The antibody Fv covered a largely helical surface of a PIN domain-containing protein from unclassified Candidatus Nanohaloarchaea. That surface combined a small hydrophobic patch with many charged side chains, on the helices and in the neighbouring loops. All structures here were computed, and every effect on binding was judged from a prediction model's assessment of the interface, with nothing measured.

Target sequence: MKWKTSFKKKGTKLRQEVSRDKLKLLDTSILIGLLRGDENIEEAVSETDEKLSTCFPIKYELYRGTKLARKTEEGEKQVEKMINELETLEANSKAARKTSELKQEYPDVELFDLMIAGICIAHEAEILTKDRDFSKIDELSKTILE

Starting Fv: VH: DVQLQESGPSLVKPSQTLSLTCSVTGDSIDYGRLSWIRKFPGNRLEYMGYVTYSGTTLYNPSLKSRISITRDTSKNQYYLDLNSVTTEDTATYYCANARLEYWGQGTLVTVSA VL: DIVLTQSPATLSVTPGNSVSLSCRASQSVRGFLHWYQQKSHESPRLLIKAASTRVSGIPSRFSGSGSGTDFTLSINSVETEDFGMYFCQQDSRFPYTFGGGTKLEIK

Numbering runs sequentially along each chain, without an antibody scheme. Each variant was built on the incumbent, the best design up to that point.

The first variant changed heavy Tyr53 to Ile in CDR-H2, and computed binding went down sharply. The tyrosine had rested against target Ile32, Leu62 and Gly65. With isoleucine, the Fv could not be placed with confidence, so its contacts were unknown. A broad ring can lie close to a helix where glycine leaves room, and a shorter, branched side chain probably could not cover the same area.

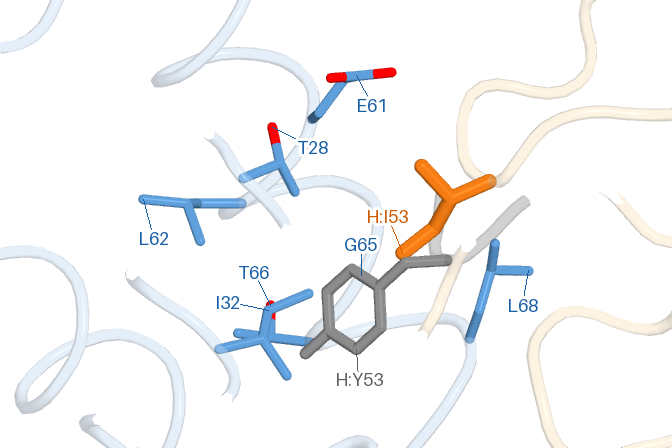
Heavy Tyr53 to Ile, with the old side chain in gray, the new one in orange, and target residues including Ile32, Leu62 and Gly65 in blue. Throughout, dashed lines are the polar contacts of just the one model drawn; some don't hold up in repeat predictions, and the text doesn't count them.

Heavy Tyr53 to Arg also gave a far poorer predicted binder than the starting design. No reliable pose emerged to show what became of the ring's contacts. Arginine has ample reach and a flat end group, but its charge would presumably be costly to bury against target Ile32 and Leu62.

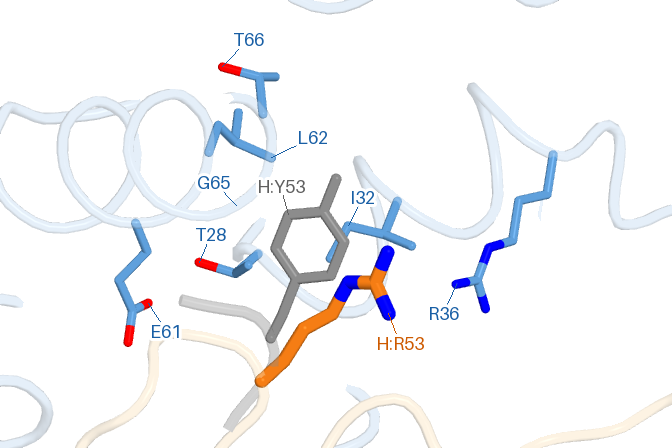
Heavy Tyr53 to Arg, near target Ile32, Arg36, Leu62 and Gly65.

In CDR-L3, light Arg93 to Phe underperformed badly in silico. The arginine had lain against target Asp108 and formed a salt bridge with it. The variant's pose was uncertain, but phenylalanine has no charge to offer a carboxylate, making the lost pairing a likely cause.

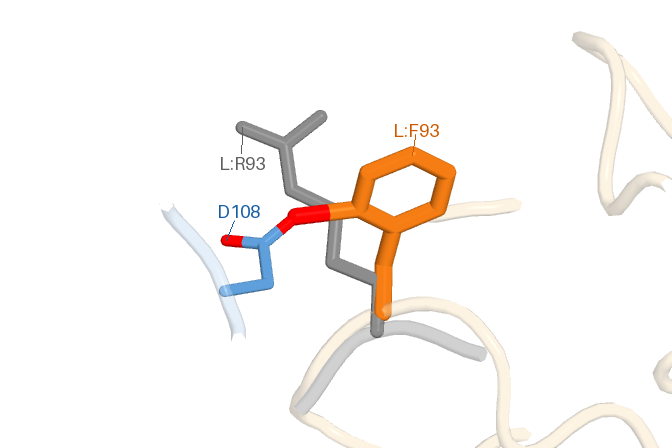
Light Arg93 to Phe, beside target Asp108.

With heavy Arg99 to Asn in CDR-H3, computed binding went up, and this variant became the incumbent. Arginine had hydrogen-bonded to the backbone of target Lys130 and Leu145 while leaning on Arg132 and Glu146. Asparagine kept the Lys130 bond and the Arg132 packing. It also bonded to the backbone of target Arg132, and its own backbone hydrogen-bonded to that residue too.

A short, neutral amide may have suited this spot because it could satisfy nearby backbone groups without setting a positive charge beside target Arg132. Elsewhere, heavy Tyr53 picked up target Thr28, while heavy Tyr31 lost its contacts with target Asp38 and Ile41, so the effect may not have been purely local.

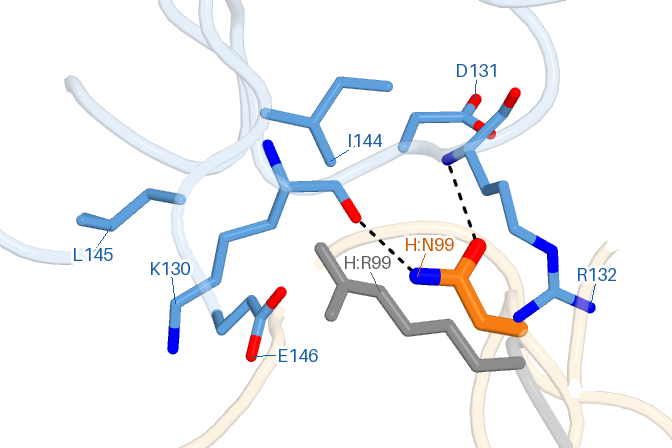
Heavy Arg99 to Asn, with target Lys130, Arg132, Leu145 and Glu146.

Light Arg30 to Leu, in CDR-L1, was a much poorer predicted binder than the new incumbent. Arginine had supplied a salt bridge to target Asp138 and a hydrogen bond to the backbone of target Lys136. Leucine's side chain can make neither, which plausibly explained why no dependable pose was found.

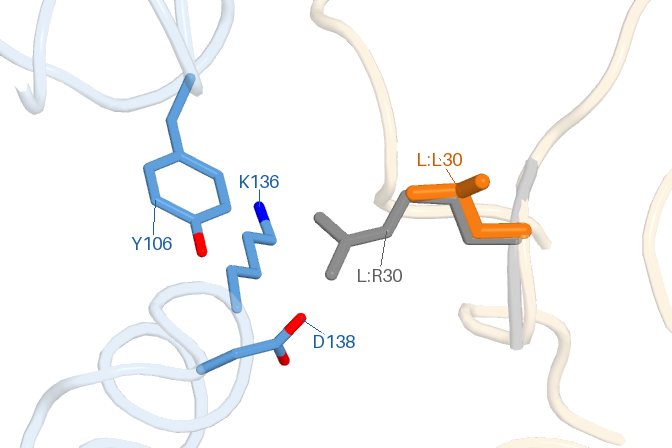
Light Arg30 to Leu, superimposed on the earlier design's pose, with target Tyr106, Lys136 and Asp138.

In the same loop, light Phe32 to Trp lowered computed binding by a wide margin. Both rings sat against target Ser135 and Lys136. The only contact lost elsewhere was a close approach between the like charges of heavy Lys75 and target Arg70, which should have been no hardship. The contacts did not explain this result.

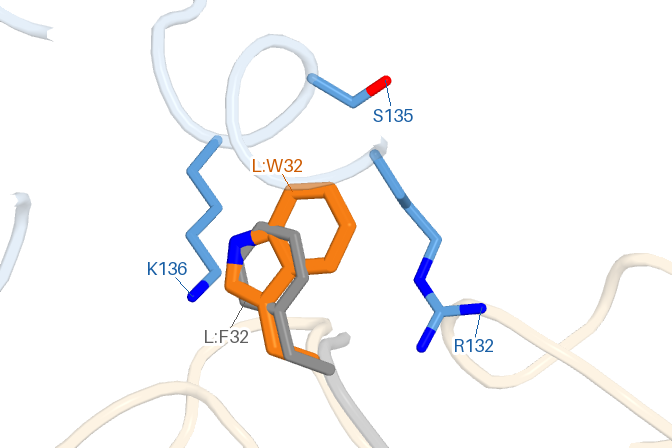
Light Phe32 to Trp, with target Arg132, Ser135 and Lys136.

Light Arg30 to Trp heavily underperformed the incumbent in silico. The model gave no trustworthy placement, where arginine had linked to target Asp138 and the Lys136 backbone. Tryptophan is large and can donate a hydrogen bond, yet it fared like leucine. Together they suggested that this position depended on a positive, hydrogen-bonding tip on a flexible stalk.

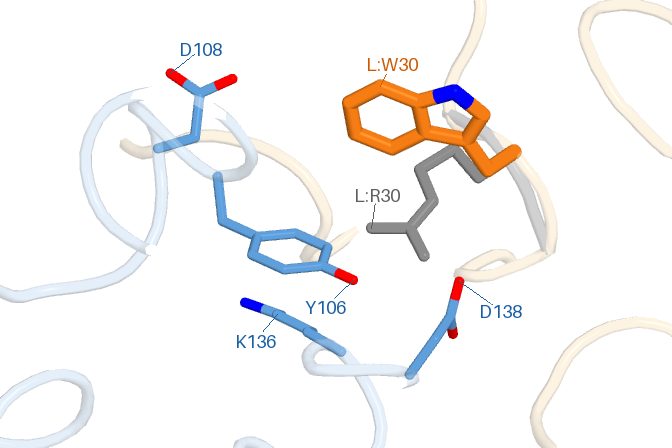
Light Arg30 to Trp, overlaid on the earlier design's pose, with target Tyr106, Asp108, Lys136 and Asp138.

Changing light Phe32 to Ile made a far poorer predicted binder. Isoleucine still touched target Lys136 but no longer covered Ser135, and a new hydrogen bond from heavy Tyr31 to target Arg36 did not compensate. Since both a larger and a smaller hydrophobic side chain had fallen short, shape seemed to matter here.

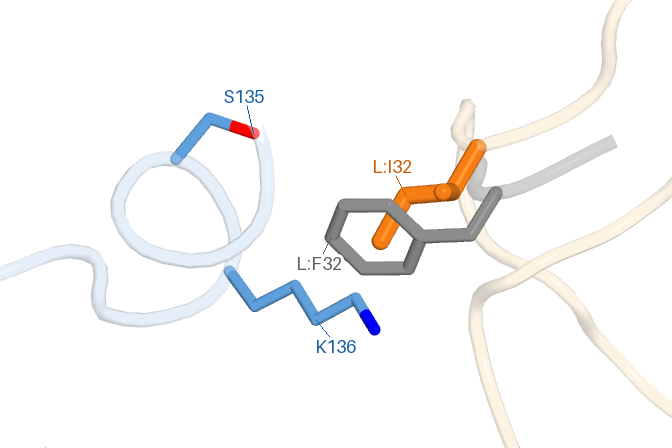
Light Phe32 to Ile, next to target Ser135 and Lys136.

Heavy Asp27 to Lys, in CDR-H1, left computed binding essentially unchanged and was not kept. Aspartate had only grazed target Asp38, and lysine only grazed Asp38 and Glu39. Heavy Glu101 also came near the similarly charged target Glu146. Reversing a charge beside acidic residues looks attractive, but this position was probably too peripheral to form a lasting salt bridge.

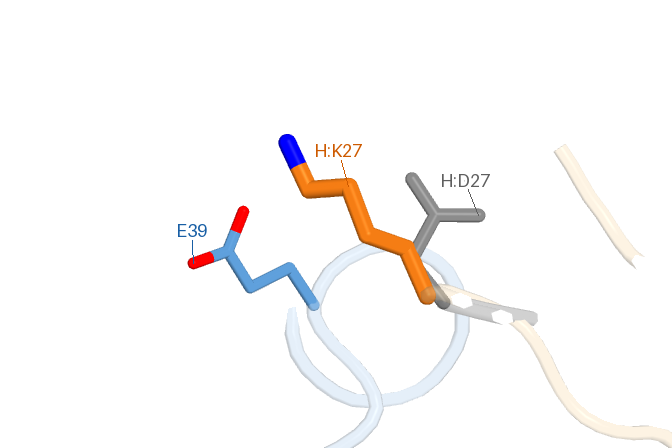
Heavy Asp27 to Lys, with target Glu39.

Heavy Glu101 to Asp, in CDR-H3, outperformed the incumbent in silico and was carried forward alongside heavy Asn99. Glutamate had just brushed target Arg132, whereas aspartate, with the same charge and one methylene less, made no consistent target contact. The new interaction appeared in CDR-H1, where the backbone of heavy Ser28 hydrogen-bonded to target Asp38. The benefit was therefore probably indirect, perhaps through loop shape or the seating of the Fv.

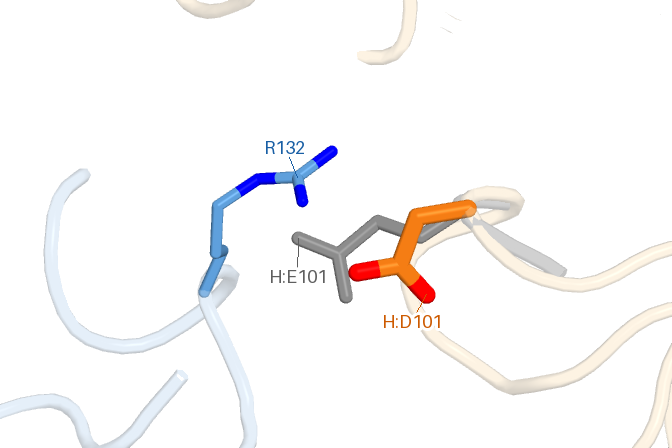
Heavy Glu101 to Asp, with target Arg132.

Computed binding dropped steeply with heavy Arg33 to His in CDR-H1. Arginine had formed salt bridges with target Asp131 and Asp133, while histidine scarcely reached Asp133. The heavy Ser28 bond to target Asp38 also disappeared, although heavy Tyr31 gained contact with target Ser29. Being shorter and mostly uncharged at neutral pH, histidine was likely a poor partner for these acidic residues.

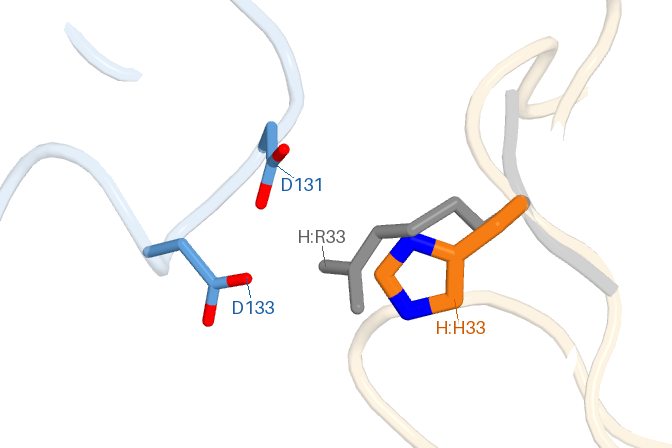
Heavy Arg33 to His, with target Asp131 and Asp133.

Heavy Asp101 to Gly underperformed in silico, so aspartate stayed. Neither residue held a stable contact with the target, but the backbone bond from heavy Ser28 to target Asp38 was lost. Among glutamate, aspartate and glycine, only aspartate came with that bond, which supported an indirect role. Glycine may also have left the loop too flexible.

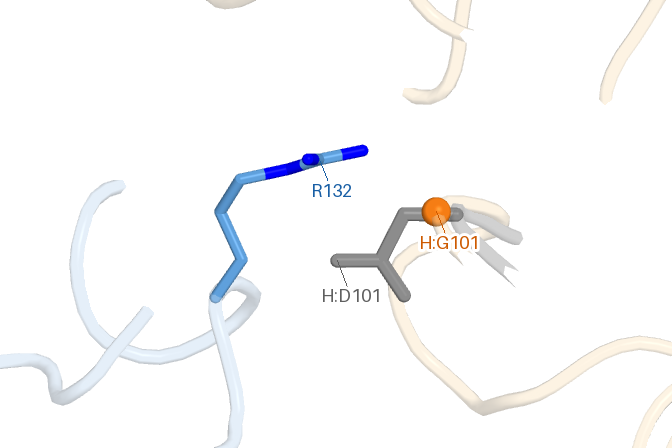
Heavy Asp101 to Gly, with target Arg132.

The replacement of light Phe32 with Gln sent computed binding far down. Like isoleucine, glutamine retained target Lys136 and gave up Ser135. In addition, light Arg30 lost its bond to the target Lys136 backbone, and heavy Tyr53 came away from target Glu61 and Leu62. Phenylalanine's particular size and shape may have helped seat the whole Fv.

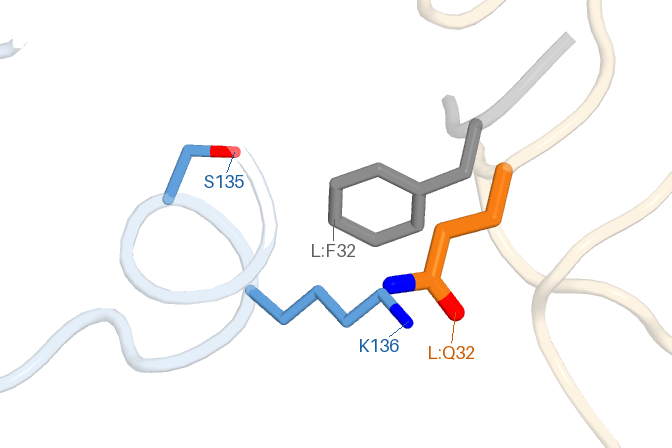
Light Phe32 to Gln, beside target Ser135 and Lys136.

Heavy Tyr53 to Gln produced a much poorer predicted binder. In the incumbent, the ring contacted target Thr28, Ile32, Glu61, Leu62 and Gly65, whereas glutamine merely skimmed Arg64 and Gly65. Heavy Ser54 lost its packing against target Glu61, and the backbone bonds from heavy Ser28 to target Asp38 and from heavy Thr73 to target Arg36 went too. Taken with isoleucine and arginine, this pointed to the aromatic ring as an anchor for the surrounding contacts.

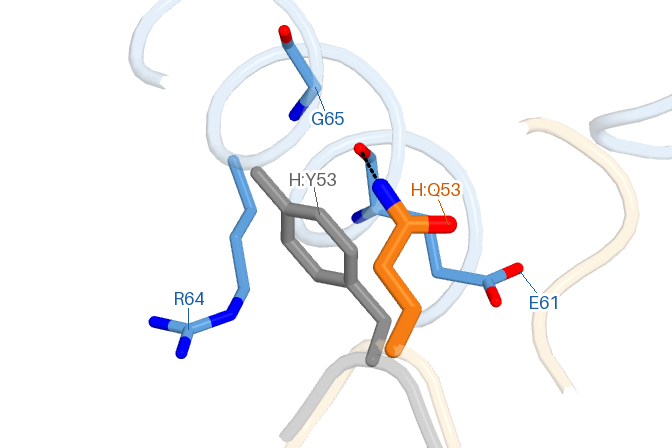
Heavy Tyr53 to Gln, with the old binder superimposed on the new pose, near target Glu61, Arg64 and Gly65.

The best design overall carried heavy Arg99 to Asn and heavy Glu101 to Asp. It was a far better predicted binder than the starting Fv, and its interface was modelled with confidence.

Final Fv: VH: DVQLQESGPSLVKPSQTLSLTCSVTGDSIDYGRLSWIRKFPGNRLEYMGYVTYSGTTLYNPSLKSRISITRDTSKNQYYLDLNSVTTEDTATYYCANANLDYWGQGTLVTVSA VL: DIVLTQSPATLSVTPGNSVSLSCRASQSVRGFLHWYQQKSHESPRLLIKAASTRVSGIPSRFSGSGSGTDFTLSINSVETEDFGMYFCQQDSRFPYTFGGGTKLEIK

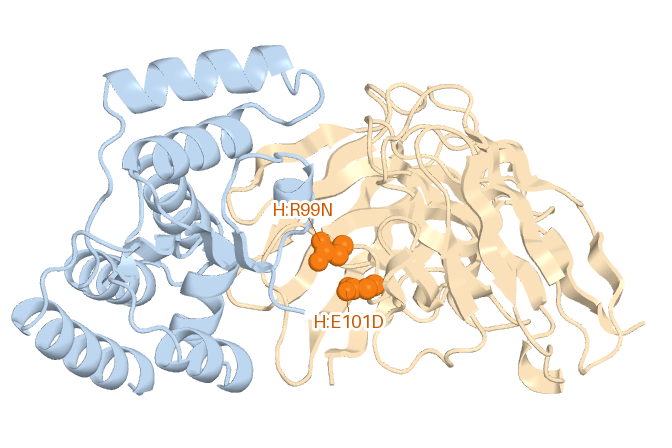
The whole final complex, with the target in pale blue, the binder in pale orange, and heavy Asn99 and Asp101 as orange spheres.

Against this target, the predictions favored tyrosine at heavy 53 for the patch around target Ile32, Leu62 and Gly65, and phenylalanine at light 32 against target Ser135 and Lys136. They also favored long, positive side chains at the acidic sites: heavy Arg33 for target Asp131 and Asp133, light Arg30 for target Asp138, and light Arg93 for target Asp108. In CDR-H3 they preferred shorter polar residues, with a neutral amide at heavy 99 to bond to the target backbone and aspartate at heavy 101, apparently as indirect support. They disfavored trading those salt-bridging arginines for neutral residues, removing either ring, enlarging the ring at light 32, and placing glycine at heavy 101.